Side-chain chemistry in a minibinder against a Pseudomonadota ASCH domain protein

An acidic protein surface is a demanding partner, because its carboxylates are well solvated and a binder must make up for the water it displaces. The site considered here, on an ASCH domain-containing protein from Pseudomonadota, mixed such groups with aromatic rings and exposed loop backbone. All structures and changes in binding were computed, and none was measured in the laboratory.

Target sequence: MIGEKNPETDAFWKLVCEEKNIAASDYHCLTFGNPKYQDYSDHITELAIKGVKRATAHLTFDFELNNVTRRRKGDYWMILWEDLSPAVVVELVNVEECAFKDVPAEFASREGEGDGSLAFWKDTHEEYFKLQLTDWRKEWSDDLTVVLESFDVVMANPGRPV

Starting binder sequence: DREERAIDRAMQLVAYWIFLLRHRLRHGQPPDPEDVAALEAYLAFLEQFNGEYSRRQRRLAKAAREVLREVRREERRRRRRQ

Folding the sequences together gives this model.
């Protein structure tokens, strides 16, 4: 996950708060993953804008090693495009943790990538996480803890059509 | 640049479909003809910019051709079983 707040993201956040009558004072501002490890990061952001992708998952190391604040139910998250421009604001509706091996098929279906199957989810996430762990000099294990986040779309950026 | 965005979008879709087709092959699932056709169309689109490609684009084009060869092999295997 990468990104930092800037005048463009603050301007879009202000628009979202006005349009959706949100009183919240803050937002998270990050890509879903790190585009360094995934060749289709903007495509999965498009799936989220369309409501097809309604969840995402991260190793706990992604928060710890990249100094990313943990998200909680009710938080707002501005998803960024690969170029770090604002794409969409989502609201967190559930956050839980489990071992990678214990991720349920229902979560994989909610994440909505590929055919929505747990087998596809495990194939793609194991490959992605192994690339991150190699750079972090950590060993892969299917016992590693993943953070499972579910969300609803609040508002897509009208200034950047899909 | 609008053309740069179009190339980047095509590259992202190609990468996604390579993953999906590899997954189907790995799990013995039939290739979806629509996914195959879409990948071939994007390869043809990207080939219009040949010689201007980034290393990432060339890598993905090579991977796309490799997965399409594997798809054709699997289609032949499936016909022999039926």
């Amino acid at each position: 996950m990468i990104g930092e707040k800037n005048p463009e993201t603050d301007a879009f956040w202000k628009l979202v708060c006005e349009e959706k009558n949100i009183a919240a004072s803050d937002y998270h501002c990050l890509t879903f993953g790190n585009p360094k490890y995934q060749d289709y990061s903007d495509h999965i952001t498009e799936l989220a804008i369309k409501g097809v992708k309604r969840a995402t998952a991260h190793l706990t190391f992604d928060f710890e090693l990249n100094n990313v604040t943990r998200r909680r139910k009710g938080d707002y998250w501005m998803i960024l495009w690969e170029d770090l421009s604002p794409a969409v604001v989502v609201e967190l509706v559930n956050v839980e943790e489990c071992a990678f091996k214990d991720v349920p098929a229902e979560f994989a279906s909610r994440e909505g990538e590929g055919d929505g199957s747990l087998a596809f989810w495990k194939d793609t996430h194991e490959e992605y996480f192994k690339l991150q762990l190699t750079d972090w000099r950590k060993e892969w294990s299917d016992d590693l803890t993943v953070v499972l986040e579910s969300f609803d779309v609040v508002m897509a950026n009208p200034g950047r059509p899909v | 640049d609008r053309e740069e965005r179009a190339i980047d979008r095509a590259m992202q879709l190609v990468a996604y479909w390579i993953f999906l087709l590899r997954h189907r092959l790995r799990h013995g699932q039939p290739p979806d003809p629509e996914d195959v056709a879409a990948l071939e169309a994007y390869l043809a689109f990207l080939e219009q910019f040949n010689g201007e490609y980034s290393r990432r684009q060339r890598r993905l084009a090579k991977a796309a051709r490799e997965v399409l060869r594997e798809v054709r092999r699997e289609e032949r295997r499936r016909r022999r079983r039926q």

The 82-residue binder lay against the site mainly through its first helix, with further contacts from its third. Each variant was compared with the template, meaning the best design up to that point.

The first variant combined A15F and Y16H. Binder A15 had rested against target D39 and Y40, while Y16 had packed against target Y40 and H43 and hydrogen-bonded to the G114 backbone. Of the two designs, the template was predicted to be much the better binder. The variant had no reliable docking position. Phenylalanine may have crowded the alanine's space, or histidine may have been too short to replace tyrosine.

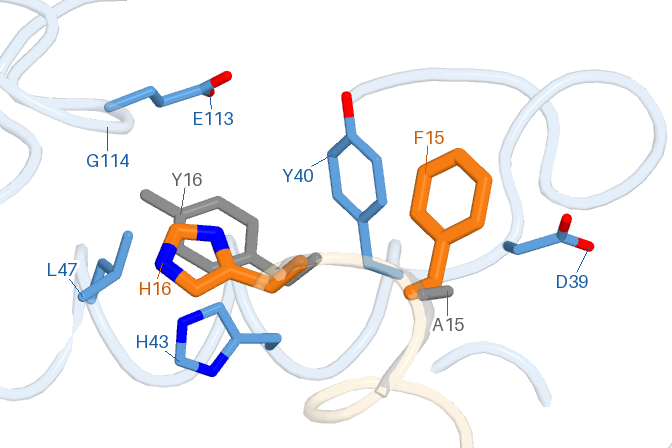
A15F and Y16H near target D39, Y40, H43 and G114, with the variant laid onto the earlier pose (old side chains gray, new ones orange, target residues blue). Here and below, any dashes link polar atoms that lie close in one sampled model; a bond that most other predictions lack is treated as absent in the text.

Next came D8K and F19K. Binder D8 had sat near the like charges of target D42 and E82, and F19 had packed against target Y40, T124 and E127. The calculation indicated greatly improved binding, and this variant became the template. K8 made no lasting contact, but the repulsion was gone. K19 still lay against Y40 and T124 and formed a salt bridge with E127, while binder R24 gained one with target D115 and R59 lost its own with target D39. Better charge matching probably explained the gain, although neither mutation could be credited alone.

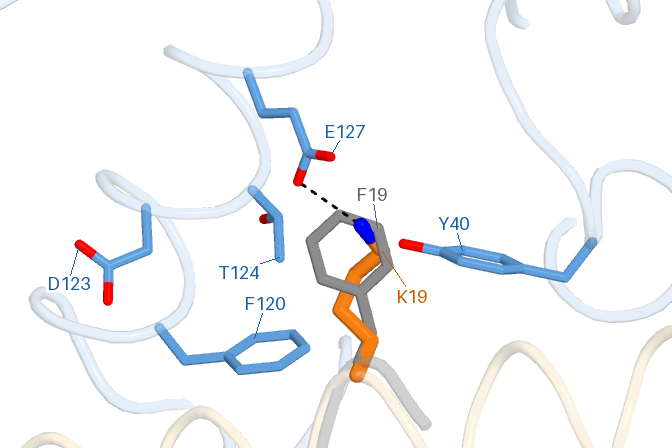
F19K beside target Y40, T124 and E127.

Y16N was then paired with K19L. In the template, Y16 reached target L47 as well as Y40, H43 and G114, and K19 paired with target E127. The mutations seemed to hurt predicted binding severely. No dependable complex emerged, plausibly because asparagine lacked the ring's packing surface and leucine could not form a salt bridge.

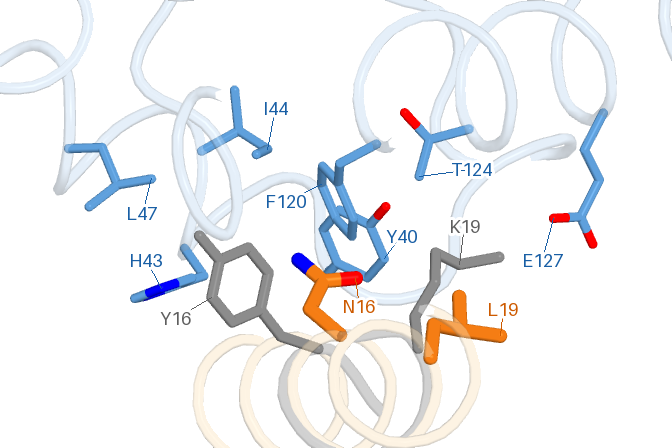
Y16N and K19L near target Y40, H43 and E127, with the variant laid onto the earlier pose.

L13M and Y16G altered two binder residues that both packed against target H43. The variant was expected to be a far poorer binder than the template. Its placement was uncertain. Glycine removed the tyrosine side chain entirely and tends to destabilize helices, so it was the likelier cause.

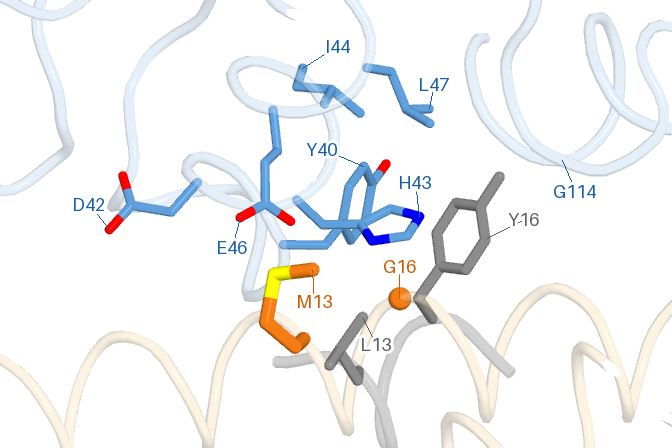
L13M and Y16G near target Y40, H43 and L47.

Another variant joined Y16N to Q29R, at a binder loop residue that had only grazed target D115. In the prediction it performed far worse than the template. Again no pose could be trusted. Because Q29 was peripheral and K19 remained intact, suspicion fell on the loss of tyrosine.

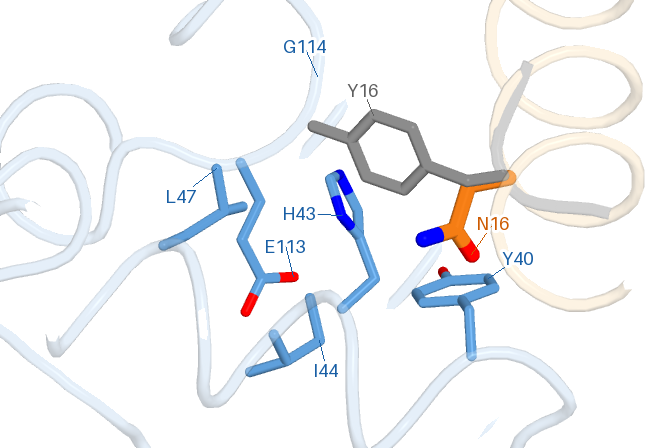
Y16N near target Y40, H43 and G114, with the variant laid onto the earlier pose.

Y16R was tried with H23Y. Besides the tyrosine's contacts, this put at stake the packing of binder H23 against target A119 and F120 and its hydrogen bond to D123. Following these mutations, modelled binding was greatly impaired. The binder found no convincing position. Flexible, charged arginine may have been a poor substitute for a ring, and tyrosine may have been too long for position 23.

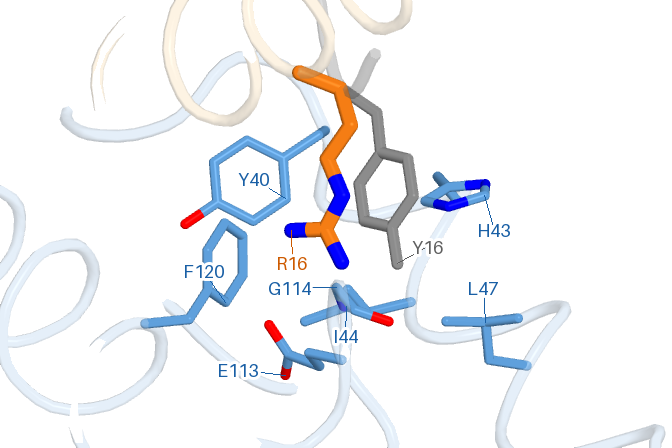
Y16R among target Y40, H43, L47 and G114.

R5M and R26D each replaced a binder arginine. R5 had been near the like charge of target R160, and R26 had formed a salt bridge with target D123. Neither variant nor template was predicted to be the better binder, so the template was retained. M5 packed against target V162, D26 made no stable contact, and binder H27 lost its hydrogen bond to D123. A gain at one end of the helix may have offset losses at the other, or both ends may have mattered little.

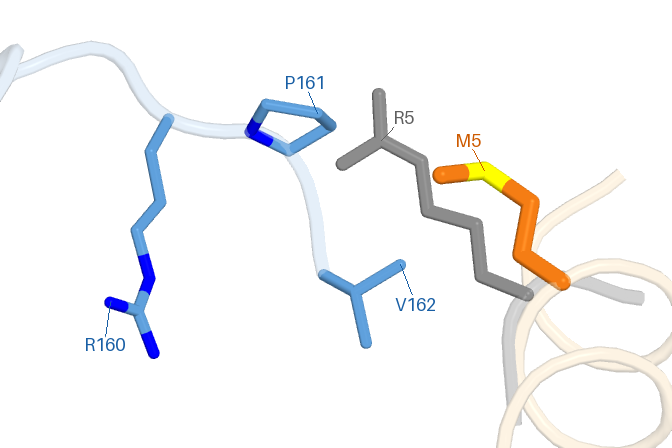
R5M beside target R160, P161 and V162.

L13T and L20V shortened two binder leucines, the first lying against target H43 and the second against target G114, D115 and F120. The calculation indicated essentially unaltered binding, and the pair was not adopted. T13 kept the packing on H43 and added a hydrogen bond, while V20 kept G114 and F120 but no longer touched D115. Smaller side chains apparently sufficed at both positions.

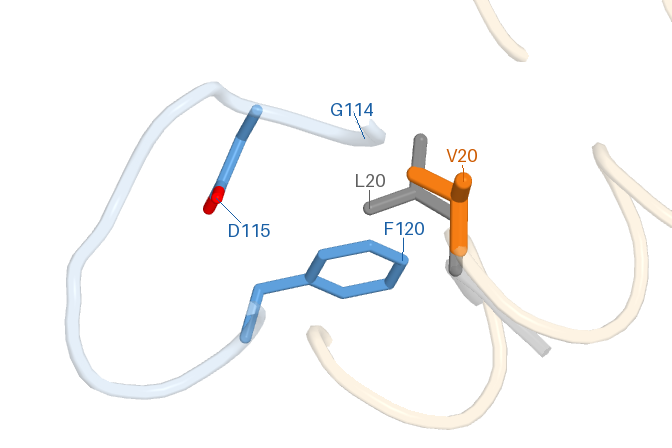
L20V beside target G114, D115 and F120.

H27L and R56L followed. Binder H27 had hydrogen-bonded to target D123, and R56, on the third helix, had formed a salt bridge with target D39. These mutations seemed to hurt predicted binding. Neither leucine held a contact with the target, which suggested that at least one of these carboxylates was better served by a polar partner.

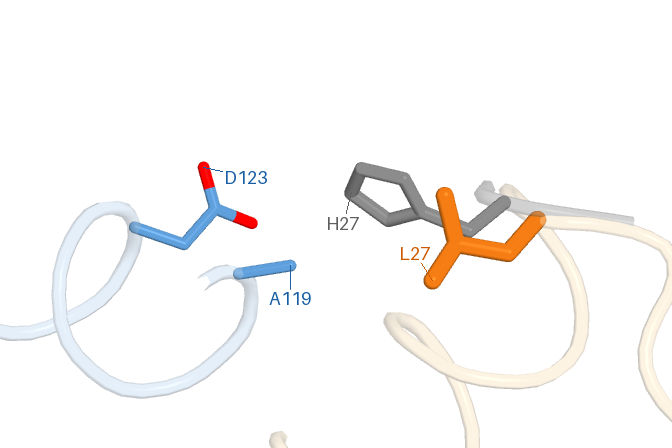
H27L near target A119 and D123.

Q12L was combined with K19P. Binder Q12 had packed against target Y40 and D42 and hydrogen-bonded to E82 and the backbone of S41, D42 and H43. K19 had contacted target Y40, T124 and E127. This variant was likely, by computation, a much poorer binder than the template. It docked differently, with L12 on Y40 and P19 on target L47. Leucine could not reproduce the amide's hydrogen bonds, and proline probably distorted the helix as well as removing a salt bridge.

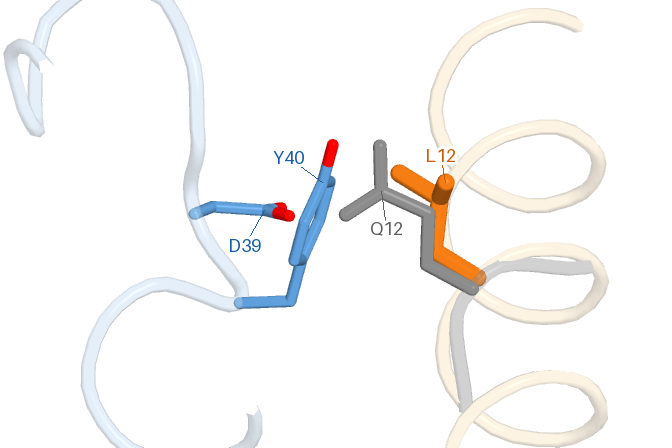
Q12L near target D39 and Y40, with the old binder laid onto the new pose.

A15L and H23Y enlarged two binder side chains. A15 had been in only slight contact with target D39 and Y40, whereas H23 had engaged target A119, F120 and D123. The variant was predicted to perform far worse than the template. No credible pose resulted, even with Y16 present. Crowding was a plausible cause, but both variants with a larger residue 15, and both with Y23, carried a second mutation that could have been responsible.

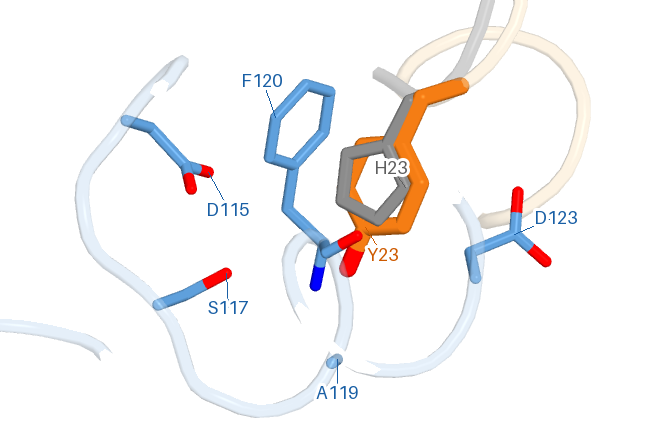
H23Y near target A119, F120 and D123.

L13Y and Y16M moved the tyrosine between two binder positions that shared target H43. Following this exchange, computed binding was impaired, though less than with the other replacements of Y16. Y13 packed against H43, and M16 against target Y40, H43 and F120, but the hydrogen bond to G114 disappeared. Methionine's nonpolar bulk, perhaps aided by Y13, may have preserved the pose while only partly standing in for tyrosine.

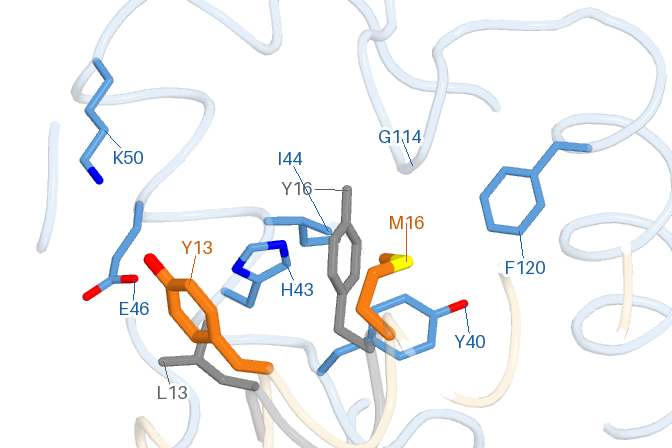
L13Y and Y16M near target Y40, H43 and F120.

L20V then returned with A38E. Binder L20 had touched target G114, D115 and F120, while A38, on the second helix, had no regular target contact. Of the two designs, the variant was the better predicted binder, and it became the template. V20 packed against G114 and F120, and E38 stayed clear of the target. Binder K19 now also reached F120, and Q12 reached target D39. Valine may have allowed a closer fit, but L20V had brought no gain alongside L13T, so the contacts did not settle which mutation helped.

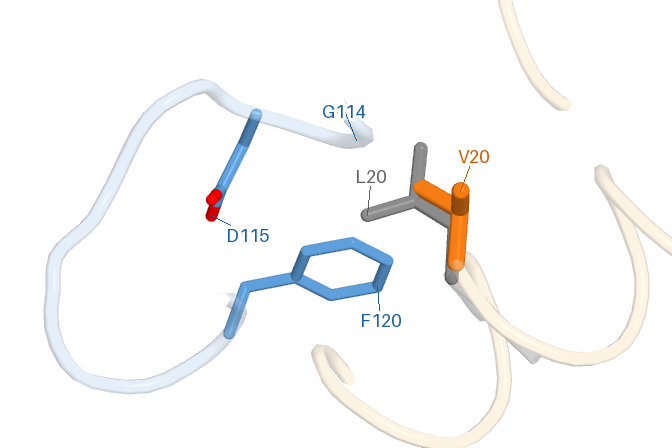
L20V against target G114, D115 and F120.

R9Q and V20I were made in this template. Binder R9 had packed against and formed a salt bridge with target E46, close to the like charge of K50, and V20 had rested on target G114 and F120. The calculation indicated impaired binding. Q9 only brushed E46, I20 kept valine's partners, and binder K19 lost its packing on target F120 and T124. The missing salt bridge was a plausible cause, though isoleucine might also have loosened the fit.

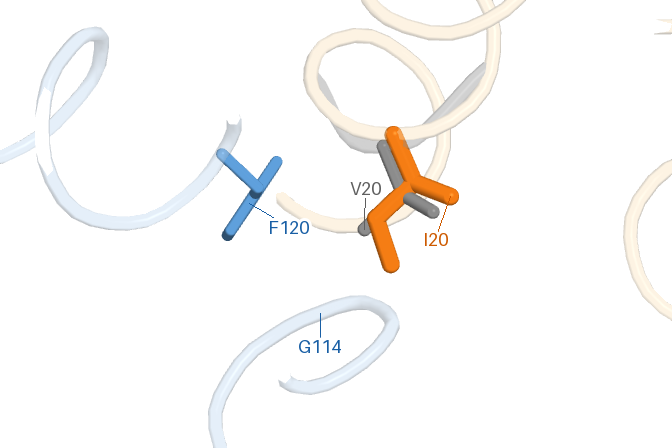
V20I beside target G114 and F120.

E3Q and K62A neutralized two binder residues that had no persistent target contact. They seemed not to matter for predicted binding and were not kept. Neither new side chain engaged the target. The salt bridge between binder R26 and target D123 lapsed, again suggesting that it was dispensable.

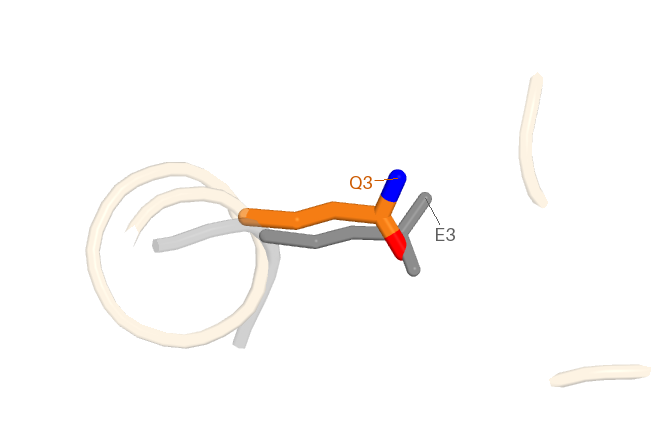
E3Q, with no target residue near enough to be drawn.

The best design overall thus carried D8K, F19K, L20V and A38E. It was predicted to bind far better than the starting design, with a confidently modelled interface in which K8 now formed salt bridges with target D42 and E82.

Final binder sequence: DREERAIKRAMQLVAYWIKVLRHRLRHGQPPDPEDVAELEAYLAFLEQFNGEYSRRQRRLAKAAREVLREVRREERRRRRRQ

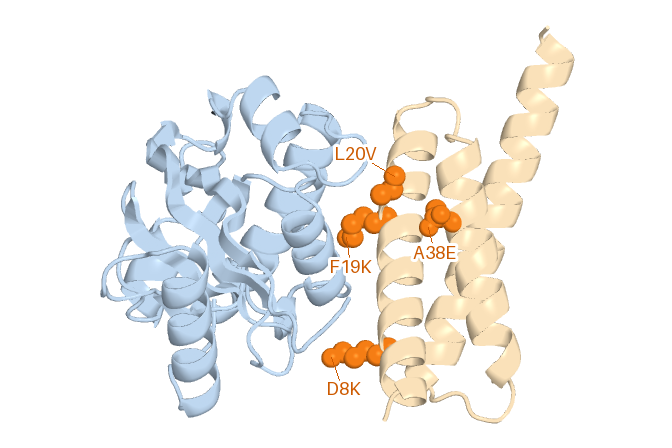
The final complex, with the target pale blue, the binder pale orange and the side chains that differ from the start as orange spheres.

Taken together, the predictions favored a helix with a well-fitted center flanked by positive charges. At the center, binder position 16 suited tyrosine, packing on target Y40 and H43 and bonding to G114, and position 12 suited glutamine facing the target backbone. Position 20 favored a compact nonpolar residue against target F120, and position 23 a histidine beside target D123. Around these, the preferred designs had basic residues at binder positions 8, 9, 19 and 56, facing target D42 and E82, E46, E127 and D39 respectively. Binder positions 3, 5, 13, 26 and 62 appeared more tolerant. Since mutations always came in pairs, these assignments remained inferences. The changes to avoid, by the same predictions, were replacing Y16, enlarging residues 15 and 23, putting proline in the contact helix, placing an acid at position 8, and stripping the polar partners from the target's carboxylates at D39 and E46.